# Mutations in a minibinder against MmeI

Our target was MmeI, a type IIL restriction-modification enzyme from Alphaproteobacteria.

Target sequence: MITGNAAYDGGYLFFTTDEYRDLVRRYPAASAWFRRVAGTSEFNDGKVRWCLWIEDADLDNAKSIPEIADRIEGVLNYRRGGGEVAQTLVGRPHQFRYRHLADRHLILVPQVSAEDRPFLPVGFLDSRIVITHLAHVLYDGGLPSFALLSSKLHQIWVHTLAGRLGNGVRYSSNLCWNTFPVPTLTEKNKADLTRCAEDILLAREAHFPATIADLYDPDAMPDDLRAAHERNDEVLERIYIGRRFRNDTERLEKLFELYTRVTAGQGATKKQKAKATA

Starting minibinder sequence: FGGKTLEQLFEMAEFYLRGAERGDYGSPLMASQLLKAFFRRLVVIKDLAMIARLKPFFIRYLEAFQRRMRREQ

A model of the two together, with the target as the first chain:
């Protein structure tokens, strides 16, 4: 898991939905050079934002549109006025600083989450969505990884190890997911976790157009969504210790025990690869 | 750590955790920052003995954090 794509663009590569729709109405072919973009706010609030996403081969065609040419010039001028990093980017003003993409799916983890949420909501998103540096990303994360990230075990690890920001928890890939201890998963375990992840995603969809912020409100979380998360935790806890944990202290003690074992031996590298590919 | 001994850092952790357990406003933030800085370093150098020494402090932090959340809901 890593932070999303920092643009280093001065805001010139980003379009509002109104700006995007107006441009595409005037230039229908321009839609090929745009992607939806998501960070923490877009995920939580169900907001749609757009960015220019232009490959080198398409640059001349994209620049034939005056507004796109003006945006690219804006990026160039912004970077020319910047420090050492900005100067390394003047050669590609049509592109983000970082251009990480998934091949299949991506898992978005909010940079900040309210500390009182019953679960830490994560997104399972299409590979064509660009994730900003205002969120964390597991690229090509599978549904078993989604189930793990959606768990009480992961939430307790995050609440323990993450920094704080006001009444929120500030997520860190290096201190949270990248240290999160996972036992060796069997093919049956992965199939069971895939079903749990699908049940969570289907329960969210059943409440459309409710946002993630609505669905994970501690006072308003739907019973079917809560039940899907609780089934996921039952499956995961049986994988970890063969039963349900009694309390959050026992959860955290087991996580530290497993972290120590994984870090001390060969299991750490194998489990980290399994998390990255699952 | 800015000229502080390891024992001074553990004494600071104890101080902020007692504050967090009492419900002091700023102490949870200070405890979190200190324990996070410790863990980040220990993960890099893989000092498992020191991680085991920090474990009770992390347990106390979690319990204080959750106790505060229950009062605020």
């Amino acid at each position: 898991m890593i932070t999303g794509n920092a643009a280093y663009d001065g805001g010139y590569l980003f379009f509002t939905t109104d700006e995007y729709r107006d441009l595409v109405r005037r230039y229908p072919a321009a839609s090929a050079w745009f992607r939806r973009v998501a960070g923490t706010s877009e995920f939580n609030d169900g907001k749609v934002r757009w960015c220019l996403w232009i490959e080198d081969a398409d640059l001349d065609n994209a620049k034939s549109i005056p507004e796109i040419a003006d945006r690219i010039e804006g990026v160039l001028n912004y970077r020319r006025g910047g420090g050492e990093v900005a100067q390394t980017l003047v050669g590609r003003p049509h592109q983000f600083r970082y251009r990480h993409l998934a091949d299949r799916h991506l898992i978005l983890v909010p940079q900040v989450s309210a500390e009182d949420r019953p679960f830490l909501p994560v997104g399972f998103l299409d590979s064509r969505i660009v994730i900003t540096h205002l969120a964390h990303v597991l690229y090509d994360g599978g549904l078993p990884s989604f189930a793990l990230l959606s768990s009480k075990l992961h939430q307790i690890w995050v609440h323990t190890l993450a920094g704080r920001l006001g009444n929120g928890v500030r997520y860190s890939s290096n201190l949270c997911w990248n240290t999160f201890p996972v036992p060796t998963l069997t093919e049956k375990n992965k199939a069971d976790l895939t079903r749990c992840a699908e049940d969570i995603l289907l329960a969210r969809e059943a409440h459309f157009p409710a946002t993630i912020a609505d669905l994970y409100d501690p006072d308003a979380m739907p019973d079917d969504l809560r039940a899907a998360h609780e089934r996921n935790d039952e499956v995961l806890e049986r994988i970890y210790i063969g039963r349900r944990f009694r309390n959050d202290t026992e959860r955290l003690e087991k996580l530290f025990e497993l972290y120590t074992r994984v870090t001390a031996g060969q299991g750490a590298t194998k489990k980290q690869k399994a998390k990255a590919t699952a | 750590f800015g000229g502080k001994t390891l024992e001074q850092l553990f004494e600071m952790a104890e101080f902020y955790l007692r504050g967090a357990e009492r419900g002091d406003y700023g102490s949870p933030l200070m405890a979190s920052q200190l324990l996070k800085a410790f863990f980040r370093r220990l993960v890099v150098i893989k000092d498992l003995a020191m991680i085991a020494r920090l474990k009770p402090f992390f347990i106390r932090y979690l319990e204080a954090f959750q106790r505060r959340m229950r009062r605020e809901q």

Every structure and binding effect described here was computed rather than measured.

## F65G

Let's begin in the binder's third helix. The predicted outcome for F65G, compared with the starting design, was a wash. Phe65 had rested against the target's Glu115, His159 and Arg164, and glycine kept no lasting contact. Other contacts came and went, including a new hydrogen bond from binder Lys36 to the backbone of target Gly163, which may have offset the loss. The starting design remained the running best.

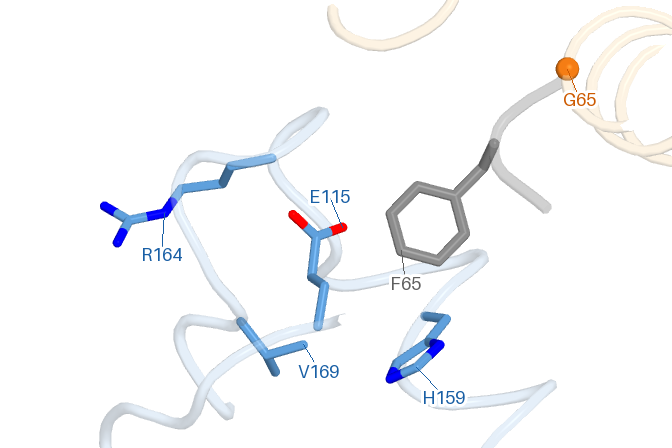
F65G, with the old side chain in gray, the new residue in orange, and target Glu115, His159, Arg164 and Val169 in blue. Throughout, dashed lines are the polar contacts of just the one model drawn; the text counts only contacts that most of the models share.

## F65R

After F65R, predicted binding improved. Like phenylalanine, arginine lay against the target's Glu115 and His159, but it added a salt bridge to Glu115 and hydrogen bonds to His159 and the Glu115 backbone. Binder Glu72 also no longer sat near the like charge of Glu115. Arginine seemed to suit this polar patch, although that comparison alone did not show which interaction, if any, was responsible. F65R was carried forward.

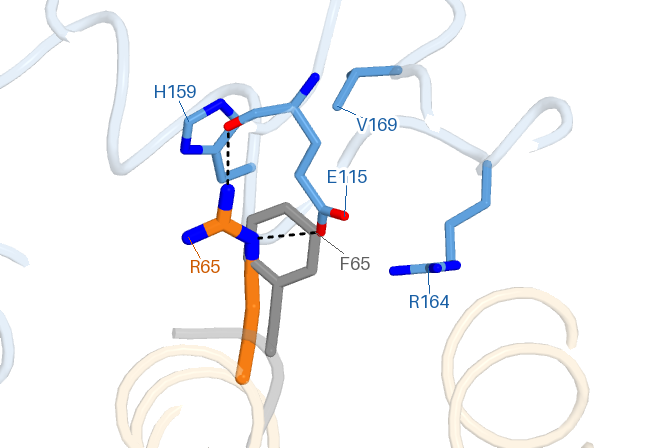
F65R beside target Glu115, His159, Arg164 and Val169.

## V43Y

Judged against the running best, V43Y diminished predicted binding. Val43, in the binder's second helix, had touched target Thr179. Tyrosine kept that contact and reached Asn174 and Leu175 as well. Notice that touching more of the target did not help. The large ring may have fitted awkwardly where a compact side chain had sufficed, though the contacts themselves showed no penalty. Valine stayed.

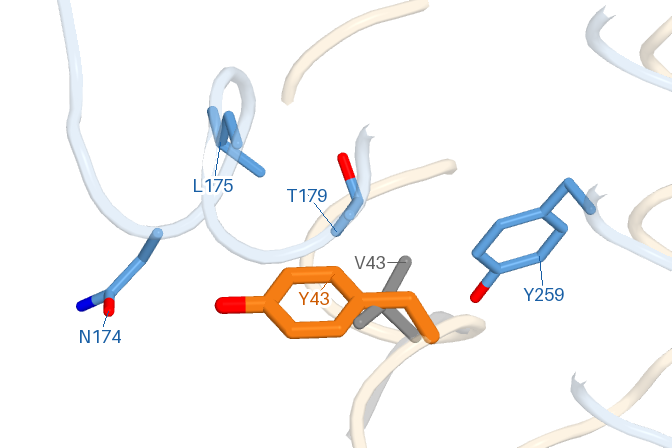
V43Y with target Asn174, Leu175, Thr179 and Tyr259.

## F58A

Carrying F58A, the binder was predicted to bind better than the running best. Phe58, in the third helix, had leaned on the target's Thr160, Leu161 and Phe256, whereas alanine reached only Phe256. But consider the second helix: binder Ser32 and Gln33 gained hydrogen bonds to the backbone of target Arg164, and binder Leu35 met target Thr160. Removing the ring plausibly let that helix settle against the target. F58A joined F65R in the running best.

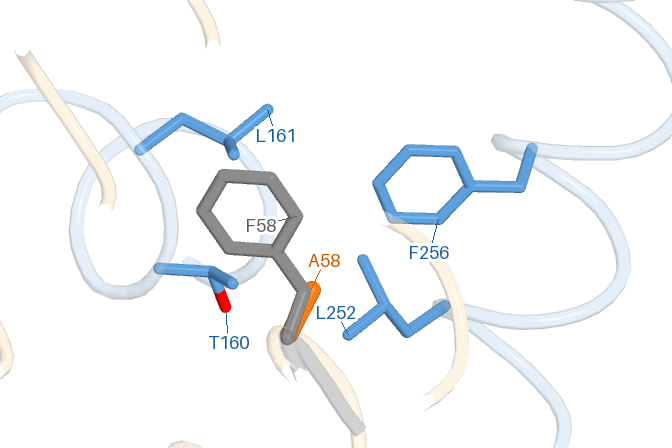
F58A facing target Thr160, Leu161, Leu252 and Phe256.

## A58L

Modelled binding after A58L was weaker. Leucine recovered the contacts with target Thr160 and Leu161 while keeping Phe256, yet the contacts just gained by binder Ser32, Gln33 and Leu35 disappeared. So an aromatic and an aliphatic side chain had made the same trade, suggesting that bulk at this position came at the expense of the neighbouring helix. Alanine was retained.

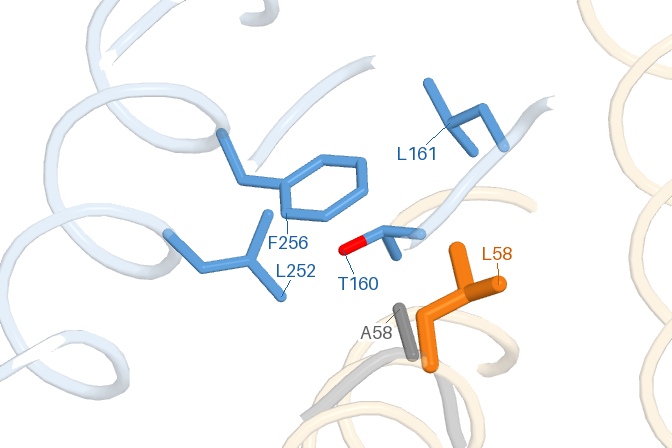
A58L facing target Thr160, Leu161, Leu252 and Phe256.

## R65M

With R65M, computed binding held steady against the running best. Methionine gave up arginine's salt bridge, hydrogen bonds and packing at target Glu115 and His159, and only grazed Arg164. You might have expected a cost, and the contacts did not explain its absence. With Ala58 in place, at least, those interactions appeared dispensable. The running best kept Arg65.

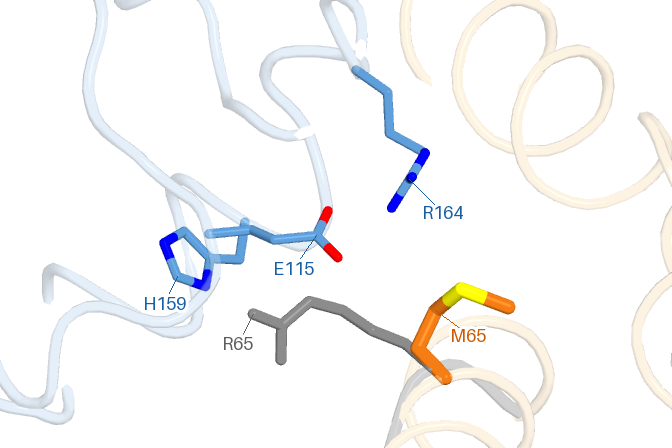
R65M near target Glu115, His159 and Arg164.

## L62F

For L62F, set against the running best, the predicted outcome was a loss. From the third helix, phenylalanine touched the same target residues as leucine had: Ile156, Asp248 and Leu252. The differences lay elsewhere. Binder Leu29 came away from target Arg164, binder Leu54 left target Phe256, and binder Gln66 lost its hydrogen bond to target Asp248. The larger ring may have acted as a wedge between the proteins. Leucine stayed.

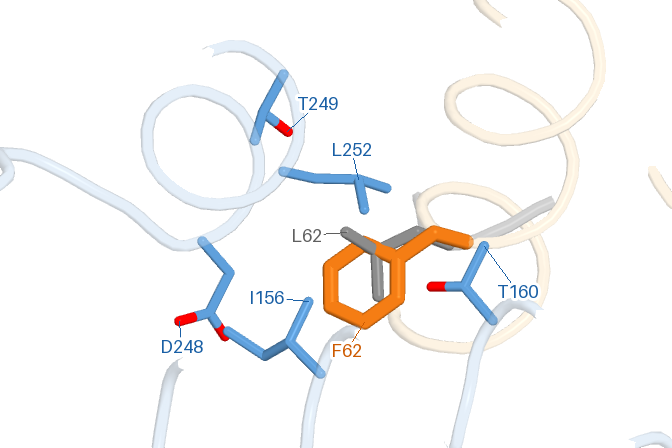
L62F among target Ile156, Thr160, Asp248, Thr249 and Leu252.

## R40K

After R40K, predicted binding was essentially unchanged. Arginine and lysine both lay against target Leu175 from the binder's second helix. Each offers a hydrocarbon stalk ending in a positive charge, and the stalk was probably all that this nonpolar contact needed. The mutation was not carried forward.

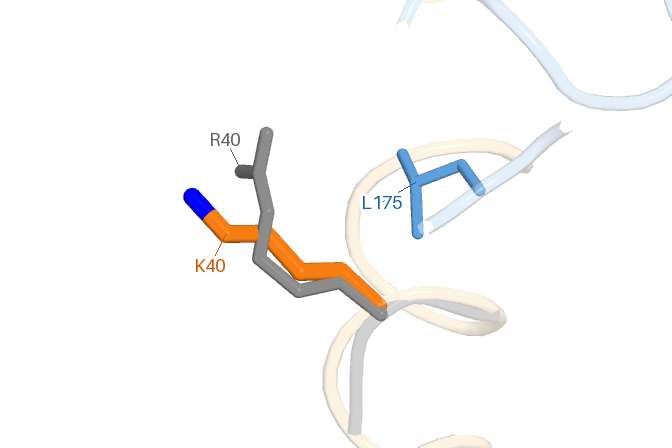
R40K next to target Leu175.

## F38I

Compared with the running best, F38I conferred improved binding in the prediction. Neither phenylalanine nor isoleucine at this second-helix position had a persistent contact with the target, and the only change at the interface was that binder Leu35 stopped touching target Thr160. The contacts therefore did not explain the gain. A change in how the binder's own helices fitted together was one possibility. F38I was carried forward with F58A and F65R.

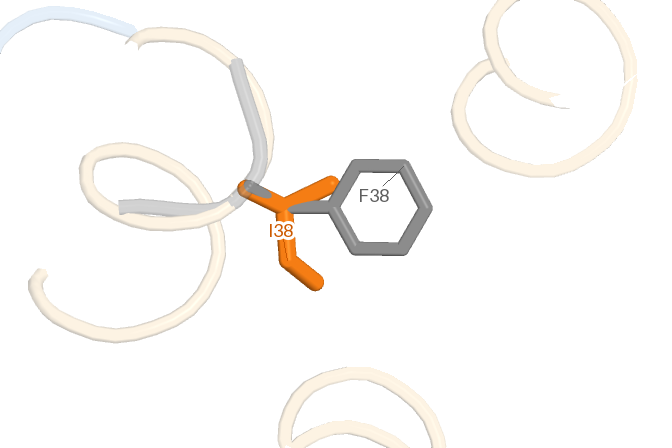
F38I, with no target residue close enough to be drawn.

## L62I

The L62I mutant was predicted to bind like the running best. Isoleucine kept leucine's contacts with target Ile156 and Leu252 and exchanged Asp248 for Thr160, while binder Ile59 lost touch with target Leu252. Taken with L62F, this suggested that the site tolerated different branching more readily than extra volume. Leu62 remained.

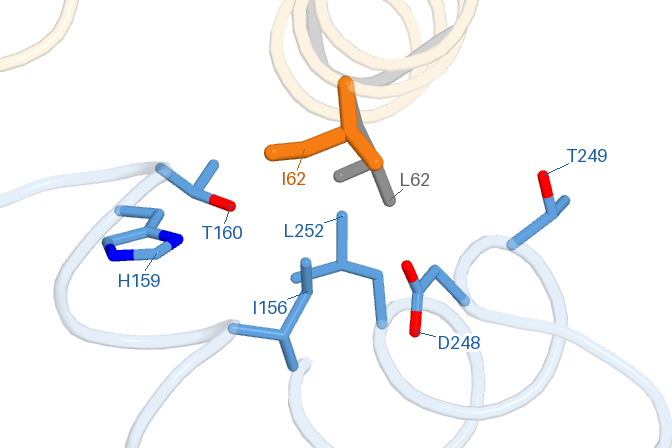
L62I among target Ile156, His159, Thr160, Asp248, Thr249 and Leu252.

## L54F

Modelled binding after L54F was about the same. Leu54, in the third helix, had rested on target Phe256, and phenylalanine extended that contact to Leu161. Binder Ile59 also gained packing against target Thr249, as did binder Gln66 against target Asp248. There was apparently room for a ring here, but the added contacts brought no clear advantage, and leucine was kept.

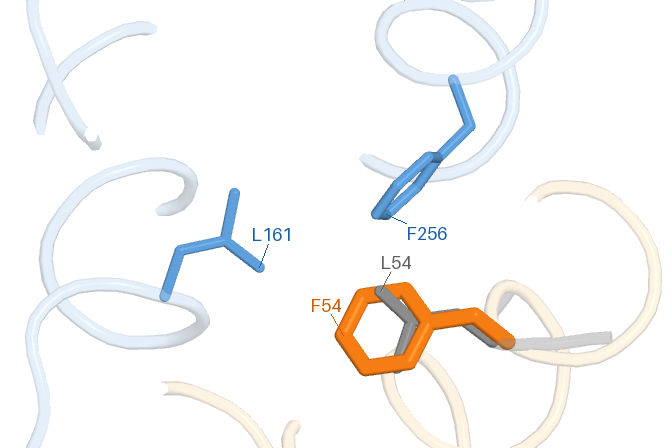
L54F with target Leu161 and Phe256.

## S32W

With S32W, computed binding deteriorated relative to the running best. Ser32, in the second helix, had nestled against target Arg164 and hydrogen-bonded to its backbone. Tryptophan bonded to the backbone of target His159 instead, and spread across His159, Gly163, Arg164 and Val169.

Charges shifted too: binder Lys36 came near target Arg170, while binder Arg68 was no longer close to target Arg164, trading one possible repulsion for another. The loss may have come from forcing a bulky side chain against a loop that serine had fitted closely. Serine stayed.

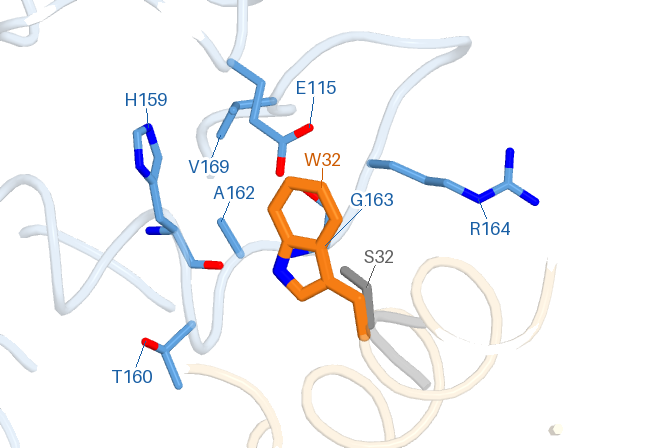
S32W with target residues including His159, Gly163, Arg164 and Val169.

## M69N

For M69N, the predicted result against the running best was a draw. Met69, near the end of the third helix, had lain across target Glu115 and Asp116, and the shorter asparagine made no lasting contact. A nonpolar side chain on an acidic loop had probably contributed little. The mutation was not kept.

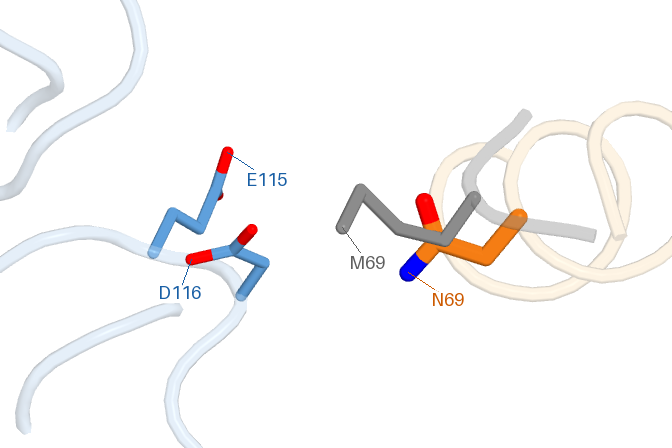
M69N near target Glu115 and Asp116.

## R65E

After R65E, predicted binding showed no clear change. Reversing the charge removed arginine's interactions with target Glu115 and His159 and placed a negative charge near Glu115. However, glutamate formed its own salt bridge with target Arg164. This patch offered a partner for either charge, which may have cushioned the swap, although methionine had managed without a salt bridge at all. Arg65 remained.

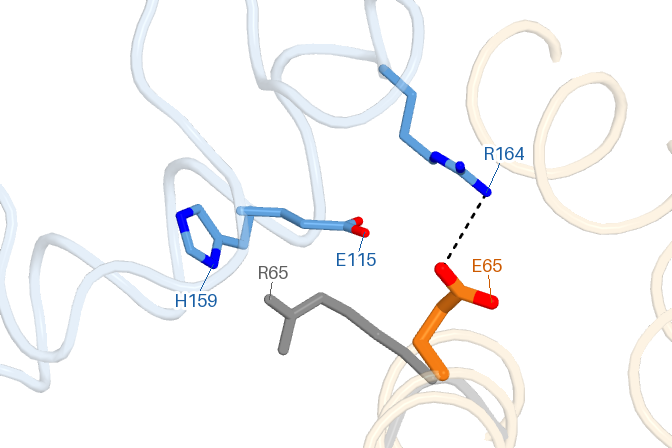
R65E beside target Glu115, His159 and Arg164.

## F38I/F58A/F65R

That brings us to the overall best design, F38I/F58A/F65R, which was predicted to bind far better than the start. Its interface was modelled with confidence.

Final sequence: FGGKTLEQLFEMAEFYLRGAERGDYGSPLMASQLLKAIFRRLVVIKDLAMIARLKPFAIRYLEARQRRMRREQ

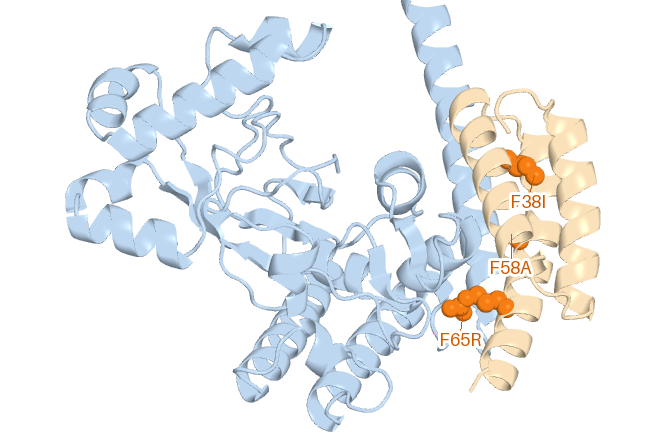
The final complex, with the target in pale blue, the binder in pale orange and the F38I/F58A/F65R side chains as orange spheres.

So what did this target want from a binder? The predictions favored a largely nonpolar face built from the second and third helices. Binder Phe39 lay against the target's Trp157, Leu161, Leu175, Thr179 and Tyr259. Binder Leu48, Ile51, Leu54, Ile59 and Leu62 followed the helical target surface from Asp248 to Ala264. Hydrogen bonds ran from binder Ser32 and Gln33 to the target's Arg164 backbone, and from binder Glu63 and Gln66 to target Thr249 and Asp248, respectively. Many of these positions were never mutated, so their importance was inferred from structure alone.

Among the residues compared, the predictions favored a small alanine at binder position 58, serine at 32, compact valine at 43, leucine or isoleucine at 62, and isoleucine at 38, outside direct contact. Arginine improved on phenylalanine at 65, but methionine and glutamate later matched it, so no particular charge appeared necessary. Positions 40, 54 and 69 tolerated the alternatives tried.

Above all, the predictions favored avoiding extra bulk at 32, 43, 58 and 62. At each, a larger side chain touched as much of the target or more, and predicted binding was nevertheless weaker.